# Fitting a minibinder to a dTTP/UTP pyrophosphatase

How can a small helical protein cover greasy side chains while also satisfying exposed backbone and nearby charges? That is the problem at this site on the dTTP/UTP pyrophosphatase from Moraxellaceae, where strands meet a helix and a largely nonpolar loop, with arginines and acidic residues close by.

Target sequence: MIHNLTNHVVLASRSPRRRELLEQIGVVHGSVAAEINETRAPDESAVAYIERMVGQKAQAAFAVLQSMPAGVTLDGVDKLVITADTIGVLATGQVLQKPTDFADACAMWQAMSGNTHQVWTAVQVTRVGASNANAAMQIRYQQHAIVKTDVEFITLNHDDMAAYWATGEPQDKAGGYAIQGIGAAWVRAINGSYTNVVGLPLVETLALLRAADGLITR

Starting binder, 64 residues: MTELEKKVLKLFEEEYKELDGEGGDYMRFFLAMAQVLWENPDIKEEVTKEVVDKVVAKFLEENQ

Modelled complex:
């Protein structure tokens, strides 16, 4: 309603935070899920990694949509598929993903304690549609953006780390914390996009959605 | 309904409940069916537009 999109938005992410962000700004969307291998390759740069992730997630989402028989459409309207990947990046360039266990989370948090790290999100919008009611779906357009935001942590102590891990909040989050929850108490300052730190940079996502939605396709 | 159509309906009903809460009903129907076919490649080649249309119509009749 706030955003006059004519095509249907599909979020290809299991992240509750990304779903909630879209809901917060009134972006009506459906969801699909397809797993990919998210292992970072040896010597892969952080930028190359998250670009590969959003691209591979987009291809997986497209494969789900293309499983429909030709001619099955929703009122002839294309799908604007959102894929995203979020990592923490230390000043050293070290990539922080979801923690594997408490020890891994503590190592990440100690590296961030009293320091500034970055949150990087790659977001891609892929427009999927058929040229007519009887055609198979095809990718008609795709573009991505990478958004980097500085996050400054307070100095942390181990007792607070143990208490935070016990909540369950850190386990499914890149860098082991959530700014929308208990982890907010550790964030002294942000320079950049708040929604990027949450998990989906909405300014850039909306710009990508509008560009994809406005494309005249034949 | 054929045995294929009954199997697809059951899978669709399960997936539709899993995708609850987002978008309009028709978007949710499309996405749930796409997910079912993706996860069940053994039946995908047999599922035509006509099968999809029949399954969705039957679901709507049972859940209206």
């Amino acid at each position: 309603m706030i955003h006059n999109l004519t095509n249907h938005v599909v979020l290809a992410s299991r992240s509750p935070r990304r779903r909630e962000l879209l809901e917060q700004i009134g972006v009506v969307h459906g969801s699909v899920a397809a797993e990919i291998n998210e292992t970072r390759a040896p010597d892969e740069s952080a930028v190359a990694y998250i670009e590969r992730m959003v691209g591979q997630k987009a291809q997986a989402a497209f494969a789900v949509l293309q499983s429909m028989p030709a001619g099955v459409t929703l009122d002839g309207v294309d799908k604007l598929v959102i894929t995203a990947d979020t990592i923490g990046v230390l000043a050293t360039g070290q990539v922080l993903q979801k923690p594997t266990d408490f020890a891994d989370a503590c190592a990440m948090w100690q590296a961030m304690s009293g320091n500034t790290h970055q949150v990087w999100t790659a977001v891609q919008v892929t427009r999927v549609g058929a040229s007519n009611a009887n055609a198979a779906m095809q990718i008609r357009y795709q573009q991505h953006a990478i958004v980097k935001t500085d996050v400054e942590f307070i100095t942390l102590n181990h007792d607070d780390m143990a208490a935070y891990w016990a909540t369950g909040e850190p386990q499914d989050k890149a860098g082991g914390y959530a700014i929308q929850g208990i982890g907010a108490a550790w964030v002294r300052a942000i320079n950049g996009s708040y929604t990027n730190v949450v998990g989906l940079p909405l300014v850039e996502t909306l710009a990508l959605l509008r560009a994809a939605d406005g494309l005249i396709t034949r | 309904m054929t045995e294929l159509e009954k199997k697809v309906l059951k899978l669709f009903e399960e997936e539709y409940k899993e995708l609850d809460g987002e978008g309009g009903d028709y978007m949710r129907f499309f996405l749930a069916m796409a997910q079912v076919l993706w996860e069940n490649p053994d039946i995908k080649e047999e599922v035509t537009k006509e099968v999809v249309d029949k399954v969705v119509a039957k679901f709507l009749e049972e859940n209206q």

All structures and effects on binding here are computed predictions, not measurements. Each trial mutates the incumbent, the best binder so far, and is compared with it.

## 1. V47L

Q: What happens when V47L lengthens a side chain in a binder loop?

A: Computed binding goes down, so valine stays. Both residues only graze target P69, while binder L31 loses contact with target S31. The extra carbon seems to buy nothing locally.

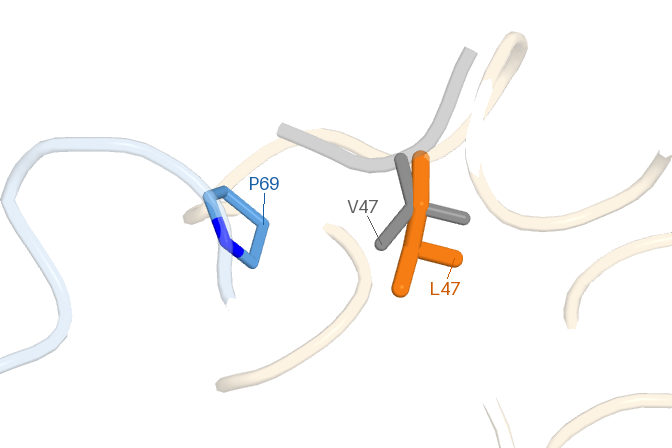
V47L beside target P69, with the old side chain gray, the new one orange and the target blue. Here and below, any dashes link polar atoms that lie close in one sampled model; only those that persist from model to model count as bonds in the text.

## 2. K49F

Q: How does K49F, an aromatic ring in place of a charge on binder helix 4, fare?

A: It ranks worse and is dropped. Phenylalanine lies against target loop residues G71 and V72 just as lysine does, so the contacts leave the decline unexplained.

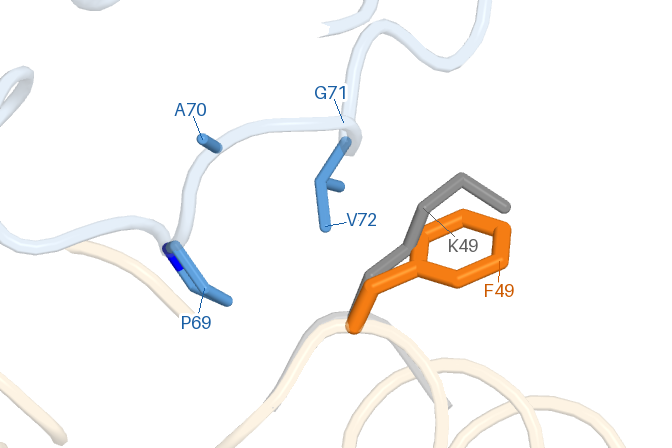
K49F with target P69, A70, G71 and V72.

## 3. R28Q

Q: What does R28Q, a shorter, neutral side chain on binder helix 2, do?

A: Predicted affinity increases, making this the incumbent. Arginine has no stable partner, whereas glutamine hydrogen-bonds to the strand backbone at target S31. Elsewhere, binder E18 gains a salt bridge to target R14, and binder E22 escapes the like charge of target E23. The benefit may be spread across these adjustments.

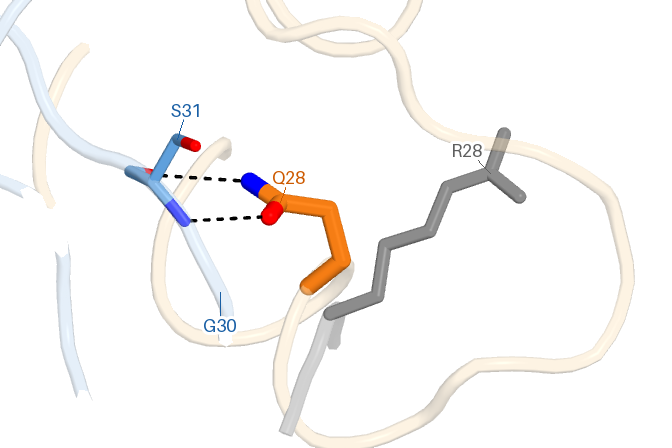
R28Q with target G30 and S31.

## 4. W38H

Q: Does it matter if W38H shrinks a ring on binder helix 2?

A: Computed binding holds about level, and tryptophan stays. Histidine rests on the same target helix residues, A63 and V64, suggesting that a smaller ring covers this patch adequately.

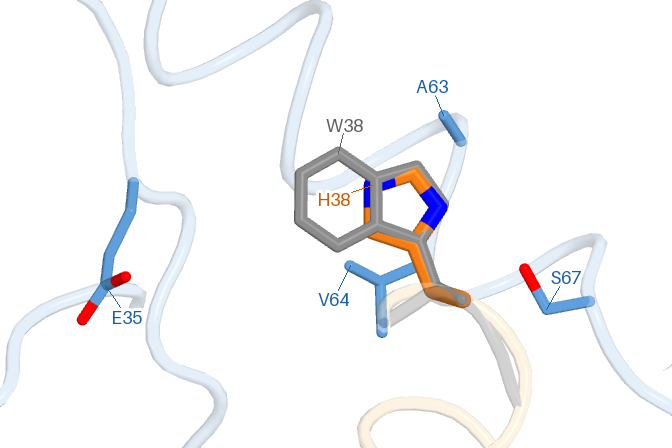
W38H with target E35, A63, V64 and S67.

## 5. D20G and F30L

Q: What comes of pairing D20G in a binder loop with F30L on helix 2?

A: The pair outperforms the incumbent in silico, and both are kept. Glycine gives up a salt bridge to target R19 but removes an acid near target E23. Leucine retains only target L74 from phenylalanine's contacts with M68, V72, T73 and L74, while binder L31 also reaches L74. Less repulsion or easier packing could contribute, but neither mutation is tested alone.

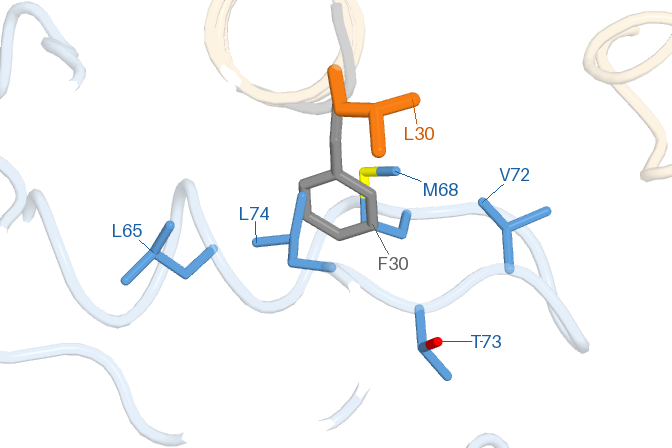
F30L with target L65, M68, V72, T73 and L74.

## 6. A34L

Q: How does the interface respond when A34L adds bulk to binder helix 2?

A: Predicted affinity is essentially unchanged, so alanine remains. Leucine keeps target V64 and M68 and adds L65, S67 and L74, but binder M33 loses target M68. Touching more residues need not improve a design.

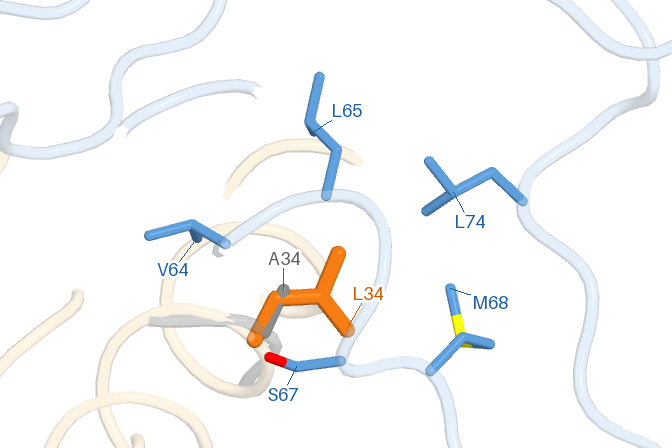
A34L with target V64, L65, S67, M68 and L74.

## 7. L31I

Q: What if L31I moves a side-chain branch on binder helix 2?

A: The variant underperforms in silico, and leucine stays. Leucine touches target G30, V32 and L74; isoleucine keeps V32 but otherwise shifts to V10 and L65. Branching next to the backbone may suit this surface, or the binder's helix, less well.

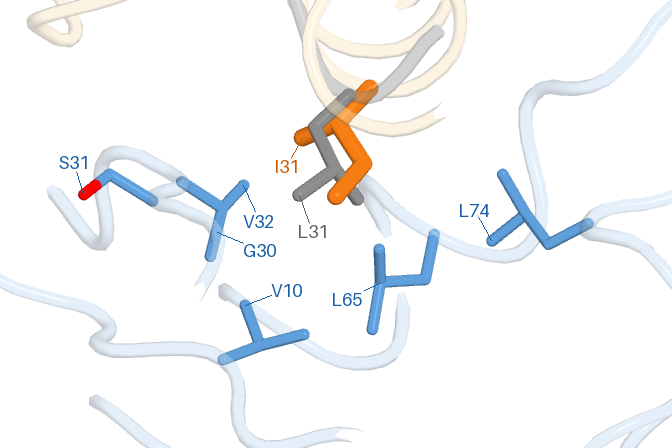
L31I with target V10, G30, V32, L65 and L74.

## 8. F12T

Q: What follows when F12T puts a small polar residue on binder helix 1?

A: Computed binding goes up, and threonine is carried forward. Neither residue steadily touches the target, so the effect is presumably indirect. Among the shifts elsewhere, binder L37 moves from target P69 to S67 and M68, and binder V47 settles against P69.

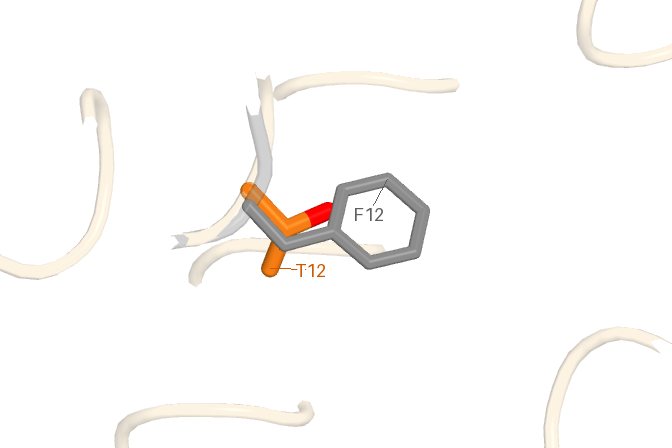
F12T, with no target residue near enough to draw.

## 9. E15D and K44I

Q: How do E15D on binder helix 1 and K44I on helix 3 fare together?

A: Predicted affinity decreases sharply, and neither is kept. In the incumbent, E15 forms a salt bridge with target R14 and K44 leans on target S67; the variant cannot be placed reliably. A shorter acid may fall short of the arginine, or isoleucine may suit the serine poorly, but the effects cannot be separated.

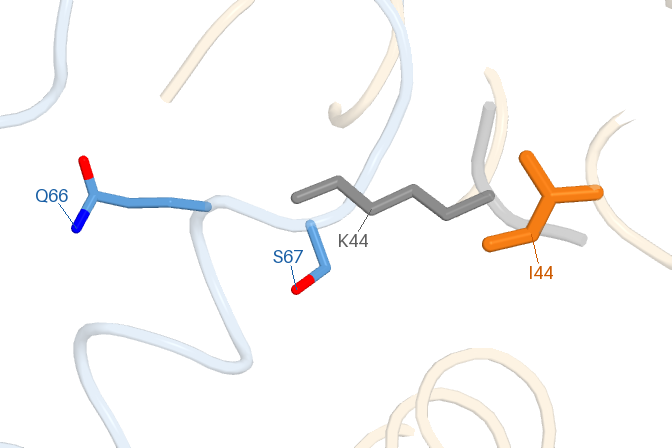
K44I near target Q66 and S67, with the variant overlaid on the incumbent's pose.

## 10. E18K and V47M

Q: What about a charge reversal on binder helix 1, E18K, plus the loop mutation V47M?

A: The pair ranks about the same and is set aside. Binder position 18 only brushes target R14, and as lysine R19 too, perhaps too lightly for charge to matter. Methionine takes over valine's contact with target P69.

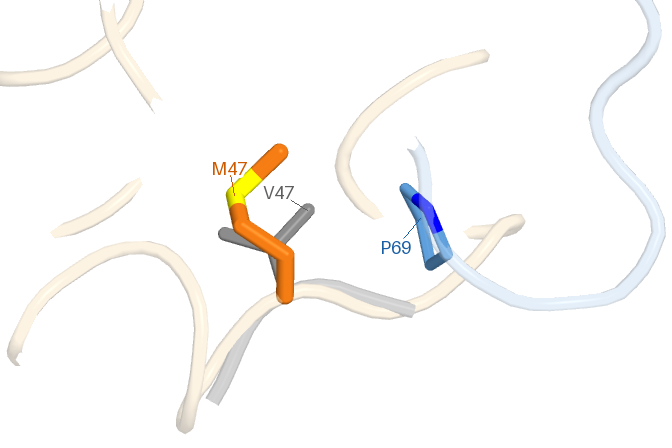
V47M with target P69.

## 11. L19K

Q: What happens when L19K adds a charge to binder helix 1?

A: Computed binding goes down, so leucine remains. Leucine covers target S31, V32 and A33, while lysine keeps only S31 and sits near target R14. That arginine also loses its salt bridge to binder E15. Reduced packing and charge repulsion are both plausible causes.

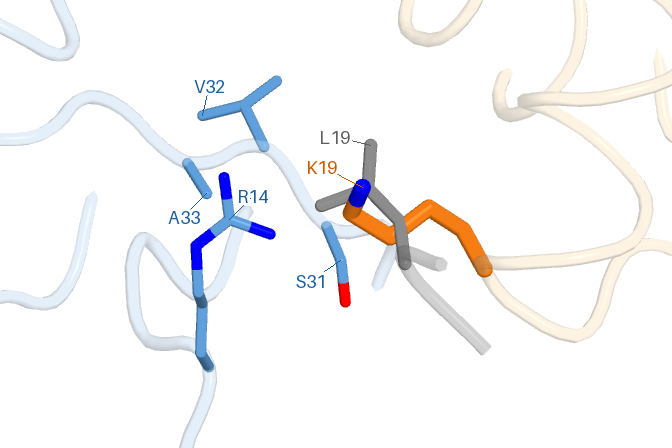
L19K with target R14, S31, V32 and A33.

## 12. K7E and W38F

Q: Where do K7E on binder helix 1 and W38F on helix 2 leave the design?

A: It roughly ties in silico, and the incumbent stands. Binder position 7 has no lasting target contact with either charge. Phenylalanine, like histidine earlier, preserves the packing against target A63 and V64.

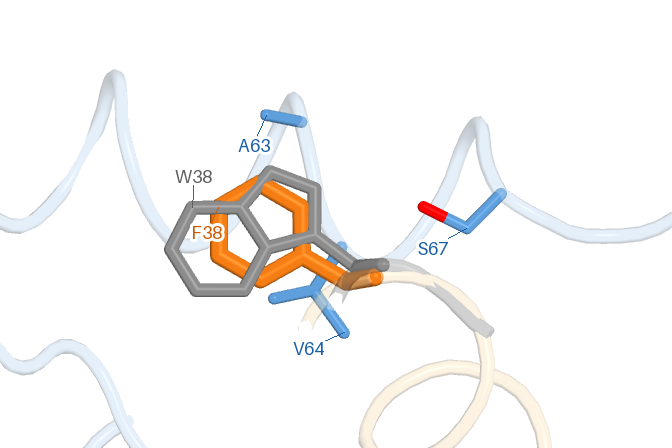
W38F with target A63, V64 and S67.

## 13. L30Y

Q: What does L30Y do by returning a ring to this spot on binder helix 2?

A: Predicted affinity barely moves, and leucine stays. Tyrosine adds target M68 and T73 to L74, while contacts elsewhere come and go. A ring is tolerated, so ring removal alone is a doubtful explanation for trial 5.

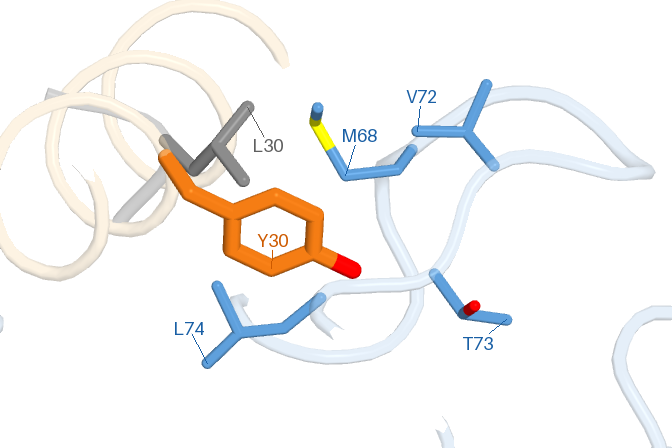
L30Y with target M68, V72, T73 and L74.

## 14. Q28K

Q: How does Q28K, swapping an amide for an amine on binder helix 2, compare?

A: It ranks about level, so glutamine is retained. Lysine lies against target G30 and gives up the hydrogen bond to target S31. That bond therefore appears dispensable, a reason not to credit it alone for trial 3.

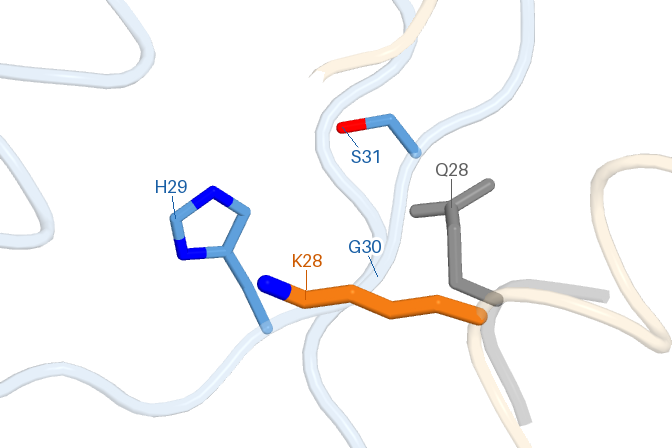
Q28K with target H29, G30 and S31.

## 15. E39R

Q: What results when E39R reverses a charge on binder helix 2?

A: Computed binding stays much the same, as does the ranking, so glutamate remains. Arginine turns a like-charge pairing with target E35 into a salt bridge, but also approaches positive target R14. The two effects may cancel.

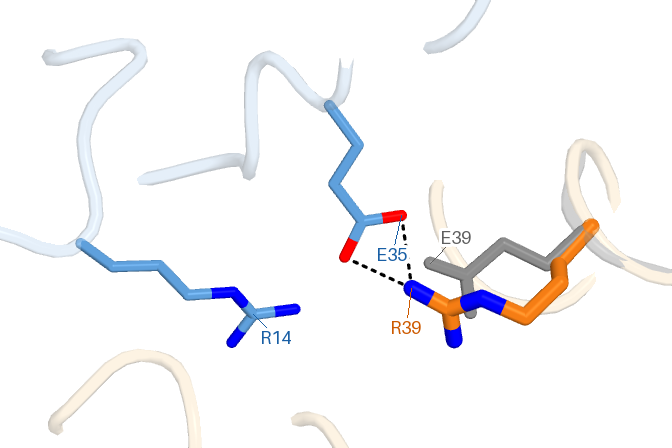
E39R with target R14 and E35.

## 16. Q35M

Q: What if Q35M puts a nonpolar side chain of similar length on binder helix 2?

A: The variant ranks far worse and is rejected. Glutamine hydrogen-bonds to the backbone of target A33 and nestles against A33 and V64. With methionine, no dependable bound arrangement emerges, probably because it cannot replace that hydrogen bond.

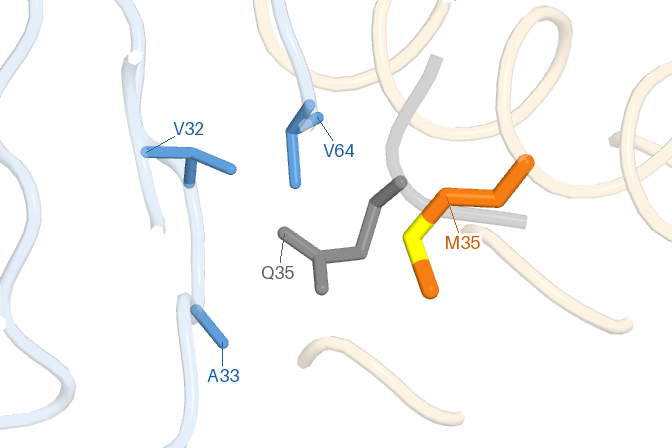
Q35M with target V32, A33 and V64.

## 17. A34N and T48W

Q: What is the effect of A34N on binder helix 2 together with T48W in a loop?

A: They underperform by a wide margin in silico, leaving the incumbent in place. Alanine sits on target V64 and M68, and threonine skims target P69; neither replacement holds a steady contact. Binder V47 also loses target P69. A polar amide may suit the greasy patch poorly, though the bulky tryptophan could equally be responsible.

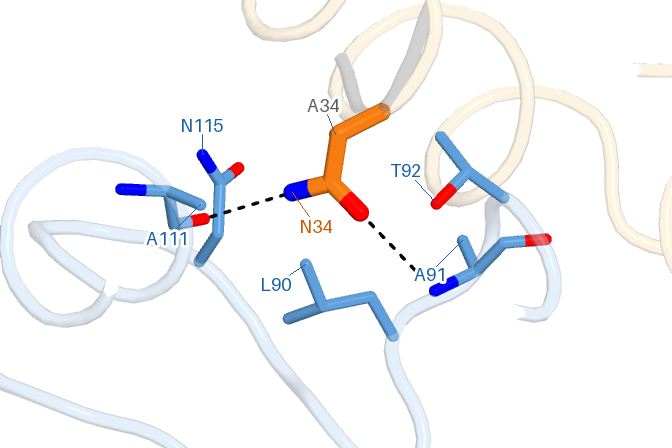
A34N near target L90, A91, T92, A111 and N115, with the incumbent overlaid on the variant's pose.

## The resulting design

The overall best is the design from trial 8, carrying F12T, D20G, R28Q and F30L. It ranks far better than the start.

Its sequence: MTELEKKVLKLTEEEYKELGGEGGDYMQFLLAMAQVLWENPDIKEEVTKEVVDKVVAKFLEENQ

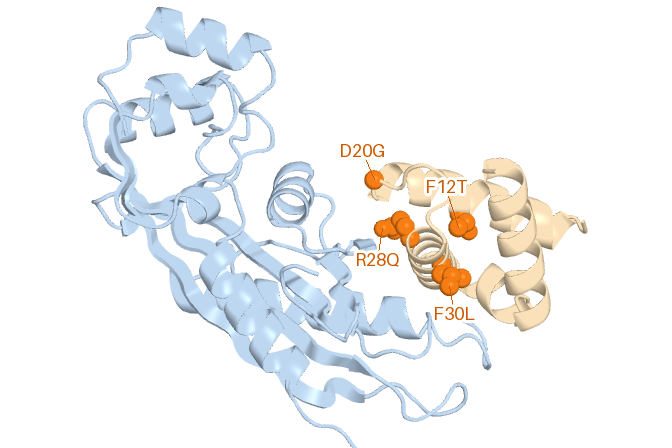
The final complex, with the target pale blue, the binder pale orange and side chains that differ from the start as orange spheres.

## What this target wants

The predictions favor a binder whose helix 2 combines nonpolar packing with a well-placed amide. Binder Q35 bonds to the backbone of target A33, binder L31 fits target G30 and V32, and a nonpolar residue at binder position 34 meets target V64 and M68. Binder M33 and L37 extend that cover over target M68. On helix 1, the favored design uses hydrophobic L19 against target S31 to A33 and acidic E15 against target R14. Binder V47, K49 and V52 line the target loop from P69 to V72.

There is latitude at binder positions 28 (glutamine or lysine), 30 (leucine or tyrosine) and 38 (any ring tried). Away from the interface, threonine is favored over phenylalanine at binder position 12.

The predictions disfavor the pairs E15D with K44I and A34N with T48W, and the single mutations V47L, K49F, L31I, L19K and especially Q35M.